# Varying an antibody Fv against a DUF7508 domain-containing protein

The target was a bacterial DUF7508 domain-containing protein.

Target sequence: MSIRLDKEWSPLSDSERLPAQLGVFELGDHRGQILQVGYAGGRSQFGLRGAVAEAAQGLAAADRFRVEVTTAYLTRYRELLMAYVEDHGALPPANAPEPSLGRLTRG

Starting Fv, with heavy (H:) and light (L:) chains each numbered sequentially: VH: QVQLVQSGAEVKKPGASVKVSCKAFGYASDNYVIHWVRQAPGQGLEWVGWIAMNLGMTRYAQKFQGRVTMTRDTSISTAYMELSRLRSDDTAVYYCARVEVVPLVLVLLYWGQGTMVTVSS VL: DIQMTQSPSSVSASVGDRVTIACQASQSIGTYLNWYQQRPGKAPQLLIYKASSLASGVPSRFSGSGSGTDFTLTINSLQPEDFATYYCQQSYTGVRTFGGGTKLEIK

Co-folded model of the target and the binder:
């Protein structure tokens, strides 16, 4: 568990109370499955609060979140992605690039 | 559109190596994972391993440890699978496939056309 | 690695028949089980994901069930285009193991 984000999940409704700080986050579904790994960096408006809110807007299945406040957010972001890929042989569903398939977005 | 295009068929002698390429089209970034799956004539599907394009991580099936190497060149969106010390039972079609999301699940949705590798004396 | 055992290895059946194909995992994989259909000379195509969900464009005569270690693919009222080889595949771990396949042949 050395590099994983081993924190309890918080309901997504609590994200409005997140501090405007730098860090990394995970979004999960109602079963606690990771849907997305993200970060709030120096260009992130409102820090983690803004980053989590923005990510959740694009992800109807998002139900819960967890965060780590850190200035080393790029390193931690990469580590969280590496842990997920090790476990699943794939990037998280919302971290994969969107192909030009004509689903809900025009290419 | 999304497409995986593989290199052409190869004929090799026992003891040689083969390197198969898989070029991905229709992707905006290199944040994806390519899986390799082979199928000997008249046989089932056999998972060989995966490579994460951006992260560079790899994982190989135990059967292929020590003989397979997966690499990539992200500047041309291409993954490679190299199998060394070839034997006649390595004769197979080698597929690359990309994991894609279908609602809440990660599946091998897009497959390359396959590369026939024939190992014969 | 998780071992996937399919049975039977082949089935002879007639158009209109109901066919059941079994897949067993060496350990619990929840519902992380997919089914693929492969026609001769073609790459495999996704048929069913997450044990029971039909992939886009798959006819309703196909169904999947199961969880844990025991899974079933059922084809109701076989059509000529259904004579192919079927593979189960676990997606519980990063090692994506396939079953041995079931060849469905016309009687």
């Amino acid at each position: 568990m050395s590099i994983r984000l081993d924190k309890e999940w918080s309901p997504l409704s609590d994200s409005e109370r997140l501090p405007a700080q730098l860090g990394v986050f995970e979004l999960g579904d109602h079963r606690g499955q990771i849907l997305q790994v993200g970060y709030a960096g120096g260009r992130s408006q409102f820090g983690l609060r803004g980053a989590v809110a923005e990510a959740a807007q694009g992800l109807a299945a998002a139900d819960r979140f967890r965060v780590e406040v850190t200035t080393a957010y790029l390193t931690r972001y990469r580590e969280l992605l590496m842990a997920y890929v090790e476990d699943h042989g794939a990037l998280p569903p919302a971290n994969a690039p969107e192909p030009s398939l004509g689903r809900l977005t025009r290419g | 559109q999304v497409q995986l295009v593989q290199s052409g068929a190869e004929v090799k002698k026992p003891g040689a190596s083969v390197k198969v390429s898989c070029k991905a089209f229709g992707y905006a970034s290199d944040n994806y994972v390519i899986h390799w799956v082979r199928q000997a004539p008249g046989q089932g599907l056999e998972w060989v391993g995966w490579i994460a394009m951006n992260l560079g991580m790899t994982r190989y099936a135990q059967k292929f440890q020590g003989r397979v190497t997966m690499t990539r060149d992200t500047s041309i969106s291409t993954a490679y699978m190299e199998l060394s010390r070839l034997r006649s039972d390595d004769t197979a079609v080698y597929y690359c496939a990309r994991v894609e999301v279908v609602p809440l699940v990660l599946v091998l949705l897009y497959w390359g056309q396959g590369t026939m590798v024939t190992v014969s004396s | 690695d998780i071992q996937m055992t399919q049975s039977p290895s082949s089935v002879s059946a007639s158009v209109g028949d109901r066919v059941t194909i079994a897949c067993q995992a060496s350990q619990s994989i929840g519902t992380y089980l997919n089914w693929y259909q492969q026609r001769p000379g073609k790459a495999p195509q996704l048929l069913i994901y997450k044990a029971s969900s039909l992939a886009s464009g798959v006819p309703s005569r196909f169904s999947g069930s199961g969880s844990g270690t025991d899974f079933t693919l059922t084809i109701n009222s076989l059509q000529p285009e259904d004579f192919a080889t079927y593979y189960c595949q676990q997606s519980y771990t990063g090692v994506r193991t396939f079953g041995g396949g079931t060849k469905l042949e016309i009687k």

All structures and outcomes here came from computational prediction, and none was measured.

## Trial 1

The first change was G to S at position L:94, in CDR-L3, where the glycine made a backbone-to-backbone hydrogen bond with target D87. The variant scored far below the start, which remained the working design. It could not be placed reliably on the target, so no new contacts were available to explain the loss.

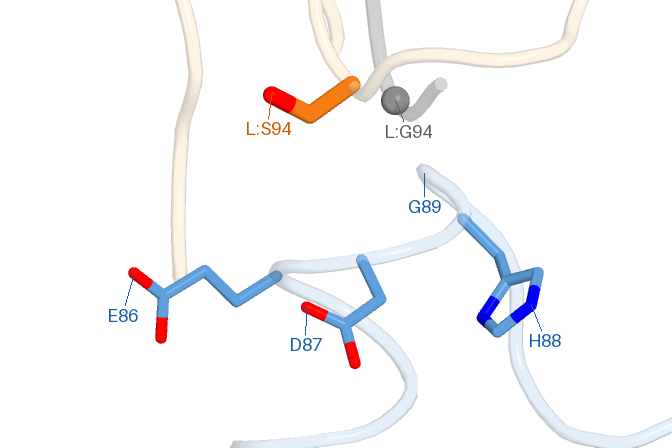
G to S at position L:94 is overlaid on the earlier pose, with the old residue gray, the new one orange and target E86 to G89 blue. Throughout, dashed lines are the polar contacts of just the one model drawn; the description keeps to bonds found in a majority of the models.

## Trial 2

At the base of CDR-H3, R to M at position H:98 replaced an arginine that only grazed target P97. Predicted affinity was much lower, and the arginine stayed. The methionine variant had no dependable binding pose, an effect that so faint an original contact did not explain.

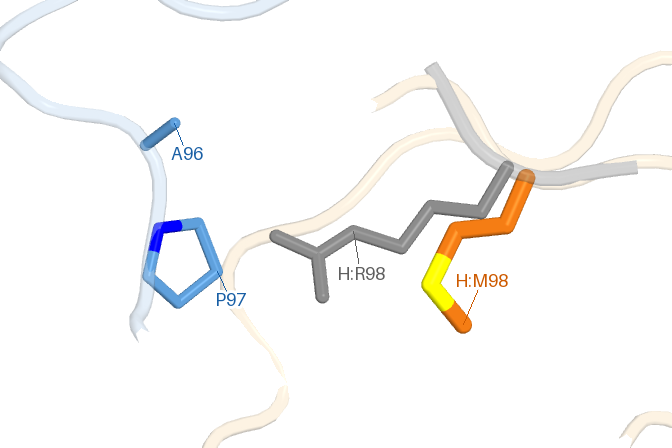
R to M at position H:98 is shown beside target A96 and P97.

## Trial 3

P to N at position H:103 altered a CDR-H3 residue that had no consistent contact with the target. The result was a large predicted gain, and the variant became the working design. The asparagine made no lasting contact either, so the benefit was probably indirect. Proline restricts the backbone, and removing it may have let the loop present its other residues better.

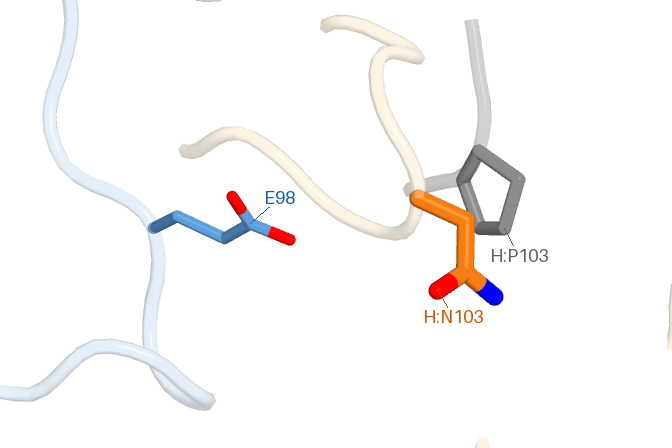
P to N at position H:103 is shown with target E98.

## Trial 4

This trial combined R to Y at position H:59, in CDR-H2, with V to F at position H:99, in CDR-H3. The arginine had hydrogen-bonded to the backbone of target E86, and the valine had rested against target A90.

The pair scored far below the working design and was dropped. The Fv adopted a different pose, with H:Y59 against target R78 and M82 and H:F99 just brushing G89. The aromatic rings may have fitted the original arrangement poorly, but neither change could be blamed alone.

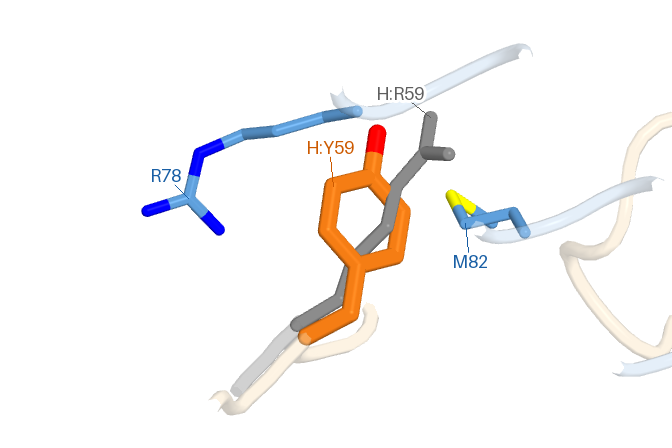
R to Y at position H:59 is shown near target R78 and M82, with the old binder overlaid on the new pose.

## Trial 5

E to D at position H:100 came together with G to S at position L:94. The glutamate had lightly touched target P97 and P99, while the glycine had its backbone bond to target D87.

Predicted affinity was higher, and both changes were carried forward. H:D100 had no stable target contact. L:S94 kept the bond to D87, added a hydrogen bond to the E86 backbone and lay against H88, while H:R59 lost its own bond to E86. The serine's contacts may have helped, but the same change had brought a large predicted loss in trial 1. Its effect apparently depended on the rest of the Fv, which now included H:N103 and H:D100.

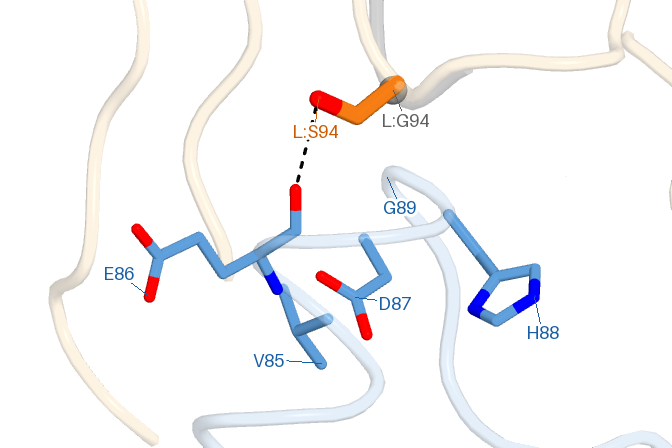
G to S at position L:94 is shown against target V85 to G89.

## Trial 6

S to Y at position L:94 replaced the serine that bonded to target E86 and D87 and touched H88. A large predicted loss followed, so the serine was retained. No reliable complex emerged, plausibly because a tyrosine ring was too bulky for a site so near the target's backbone.

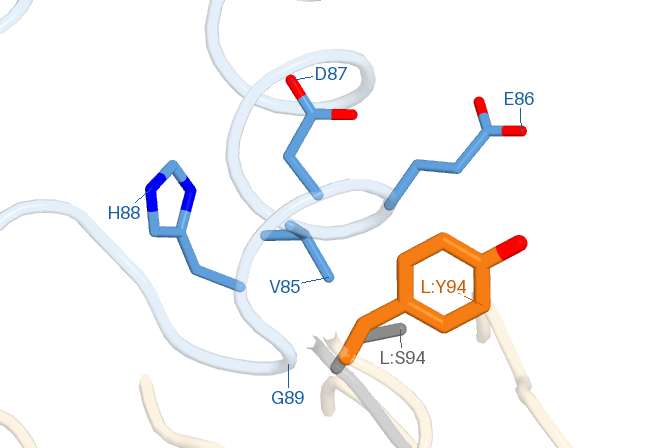
S to Y at position L:94 is overlaid on the earlier pose beside target V85 to G89.

## Trial 7

The change was R to T at position H:59, whose arginine by now only skimmed target E86. The variant scored far below the working design and was set aside. Its placement on the target was uncertain, and direct contacts did not account for the drop. The long, positive arginine may have complemented the acidic target residues E86 and D87 even without a hydrogen bond, which would also fit trial 4.

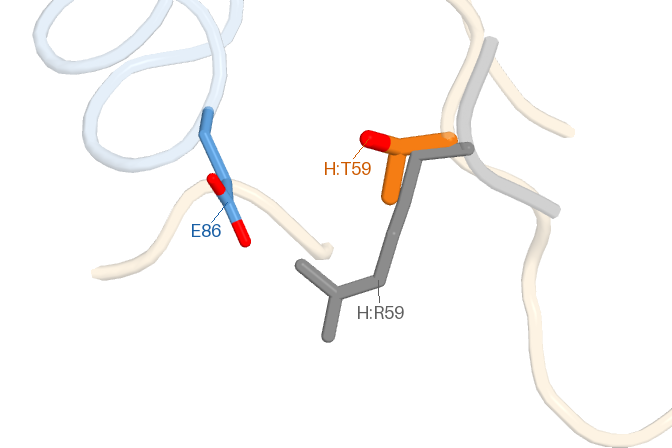
R to T at position H:59 is overlaid on the earlier pose near target E86.

## Trial 8

W to S at position H:50, in CDR-H2, was paired with S to I at position L:94. The tryptophan had covered target V85, E86 and G89, and the serine had engaged E86 to H88.

Predicted affinity was far lower, and neither change was kept. The prediction gave no trustworthy pose. Losing the broad tryptophan ring could have left a gap, and isoleucine could have crowded the serine's site while offering no hydroxyl, but the trial did not separate these effects.

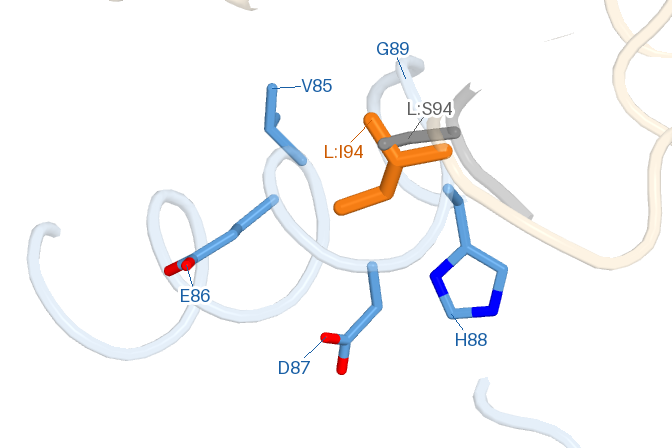
S to I at position L:94 is overlaid on the earlier pose with target V85 to G89.

## Trial 9

CDR-L3 received S to A at position L:94 and R to S at position L:96. The original serine had contacted target E86 to H88, and the arginine had hydrogen-bonded to the H88 backbone.

Together they brought a large predicted loss and were discarded. No binding mode was well defined. Alanine lacks a hydroxyl and serine lacks arginine's reach, so either change may have loosened the loop's hold on the target backbone.

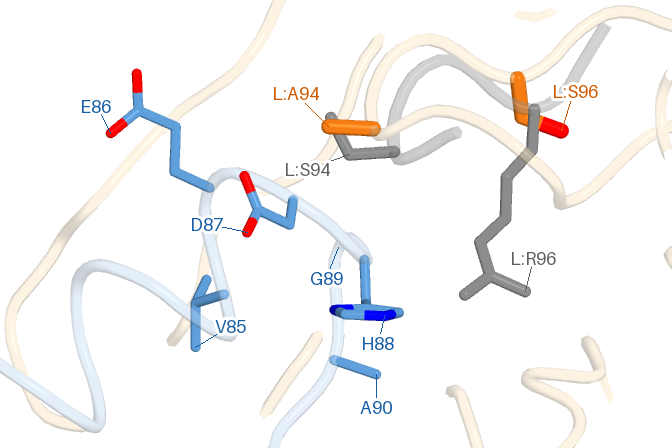
S to A at position L:94 and R to S at position L:96 are overlaid on the earlier pose beside target V85 to A90.

## Trial 10

In CDR-H1, G to L at position H:26 replaced a glycine whose backbone hydrogen-bonded to target S100. The variant scored about level with the working design and was not adopted. The leucine lost that bond and made only glancing contact with target L101, suggesting that the bond had contributed little.

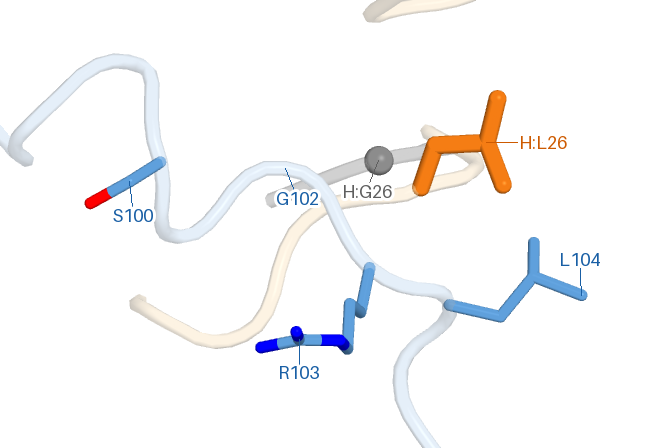
G to L at position H:26 is shown with target S100, G102, R103 and L104.

## Trial 11

L to I at position H:104 changed a CDR-H3 residue that sat against target P93. Predicted affinity was much lower, and the leucine stayed. The variant found no convincing pose. Isoleucine matches leucine in size but branches nearer the backbone, so the position probably depended on shape as well as hydrophobicity.

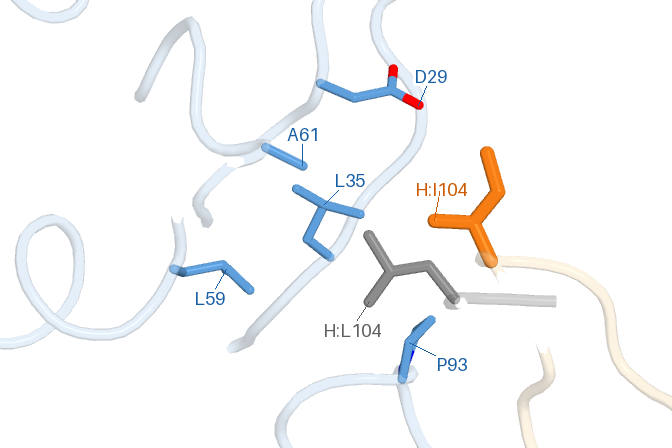
L to I at position H:104 is overlaid on the earlier pose among target D29, L35, L59, A61 and P93.

## Trial 12

V to S at position H:33, in CDR-H1, accompanied L to V at position H:106, in CDR-H3. H:V33 had lain against target G89 and A90, and H:L106 against Y84, A90 and P93.

This combination scored far below the working design and was not retained. The complex could not be modelled with confidence. Both changes removed nonpolar bulk around target A90 and likely weakened the packing there, though their separate shares were unknown.

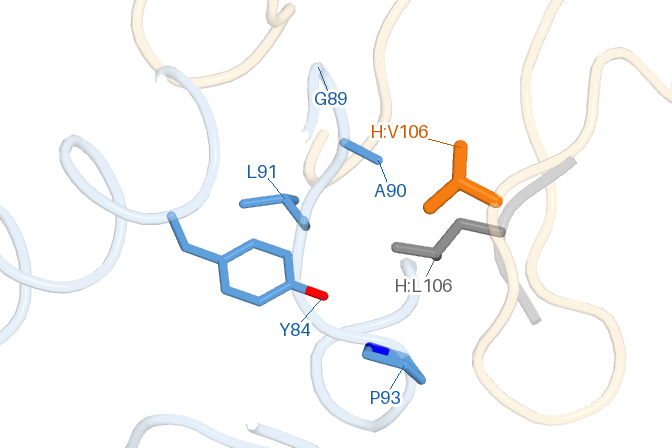
L to V at position H:106 is overlaid on the earlier pose near target Y84, A90 and P93.

## Trial 13

This trial joined N to G at position H:103 with L to E at position H:106. The asparagine had no regular target partner, whereas the leucine touched target Y84, A90 and P93.

The predicted loss was large, and the working design stood. H:G103 made no consistent contact. H:E106 still met A90 and P93 and now hydrogen-bonded to Y84, and the H:L55 backbone gained a bond to target R78. Burying a charge in a largely nonpolar patch may have cost more than these bonds returned, although the glycine could also have unsettled the loop.

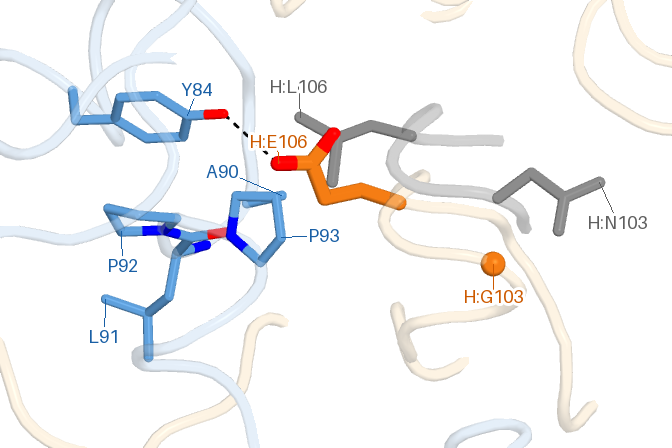
L to E at position H:106 and N to G at position H:103 are shown with target Y84 and A90 to P93.

## Trial 14

D to G at position H:100 removed a side chain that had no stable contact with the target. The variant scored above the working design and took its place. Glycine formed no lasting contact either, so contacts did not explain the gain. It may have eased the conformation of CDR-H3 or removed an unfavorable negative charge near target E98.

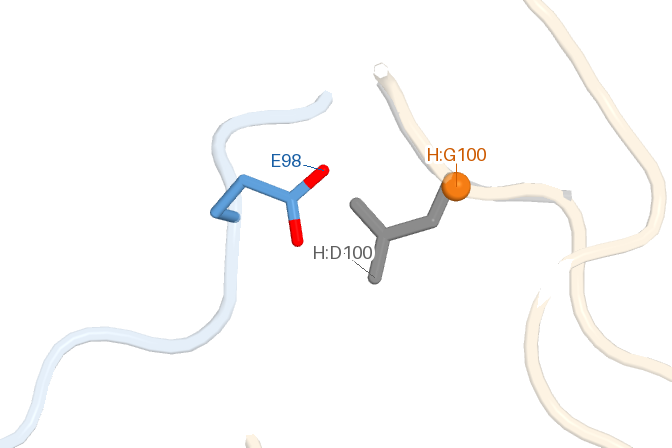
D to G at position H:100 is shown with target E98.

## Trial 15

R to T at position H:98 replaced the arginine that lightly brushed target P97. Predicted affinity was essentially unchanged, and the working design kept its arginine. Threonine had no persistent target contact, so a positive charge seemed dispensable here. The contrast with methionine in trial 2 could have reflected either side-chain shape or the changes adopted in between.

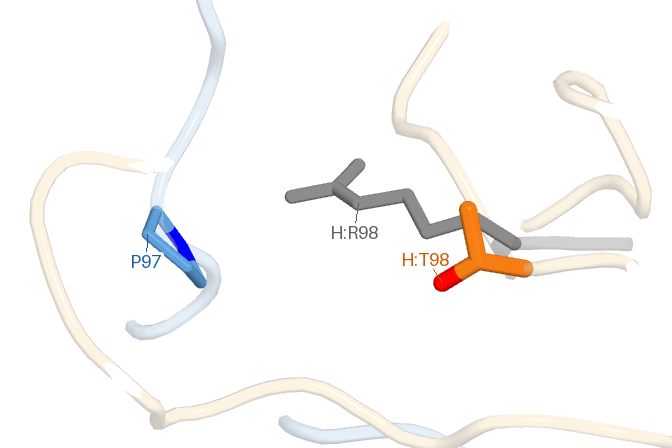
R to T at position H:98 is shown beside target P97.

## The final design

The best design overall was that of trial 14. It carried P to N at position H:103, G to S at position L:94 and, by way of aspartate, E to G at position H:100. It scored far above the start, and its interface was predicted with confidence.

Final sequence: VH: QVQLVQSGAEVKKPGASVKVSCKAFGYASDNYVIHWVRQAPGQGLEWVGWIAMNLGMTRYAQKFQGRVTMTRDTSISTAYMELSRLRSDDTAVYYCARVGVVNLVLVLLYWGQGTMVTVSS VL: DIQMTQSPSSVSASVGDRVTIACQASQSIGTYLNWYQQRPGKAPQLLIYKASSLASGVPSRFSGSGSGTDFTLTINSLQPEDFATYYCQQSYTSVRTFGGGTKLEIK

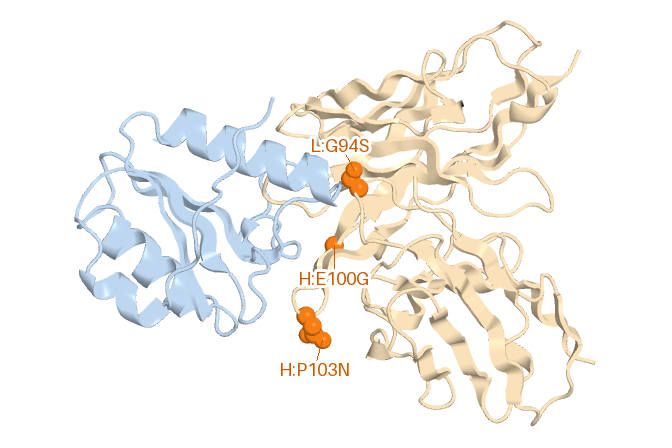
The whole final complex is shown with the target pale blue, the binder pale orange and the side chains that differ from the start as orange spheres.

## What this target wants from a binder

The predictions favored nonpolar packing along the target's R78 to H88 helix and the stretch that follows it. H:W50, H:L55 and H:M57 covered the helix, while H:V33, H:V99, H:V101, H:L104 and H:L106 gathered around G89, A90 and P93. Of these, only H:L104 was varied alone, with leucine strongly preferred to isoleucine.

The favored polar contacts were chiefly to the target's backbone at the end of the helix, where L:S94, L:R96 and H:H35 bonded to E86 through G89. Position L:94 suited a small residue, with serine favored only alongside changes in CDR-H3. Residues with little direct contact also mattered, and the predictions preferred arginine at H:59, glycine at H:100 and asparagine over proline at H:103.

The predictions argued against bulk at L:94 and methionine at H:98. On the less certain evidence of paired changes, they also disfavored aromatic rings at H:59 and H:99, smaller side chains at H:33, H:50, H:106 and L:96, and a negative charge at H:106, even one that added a hydrogen bond.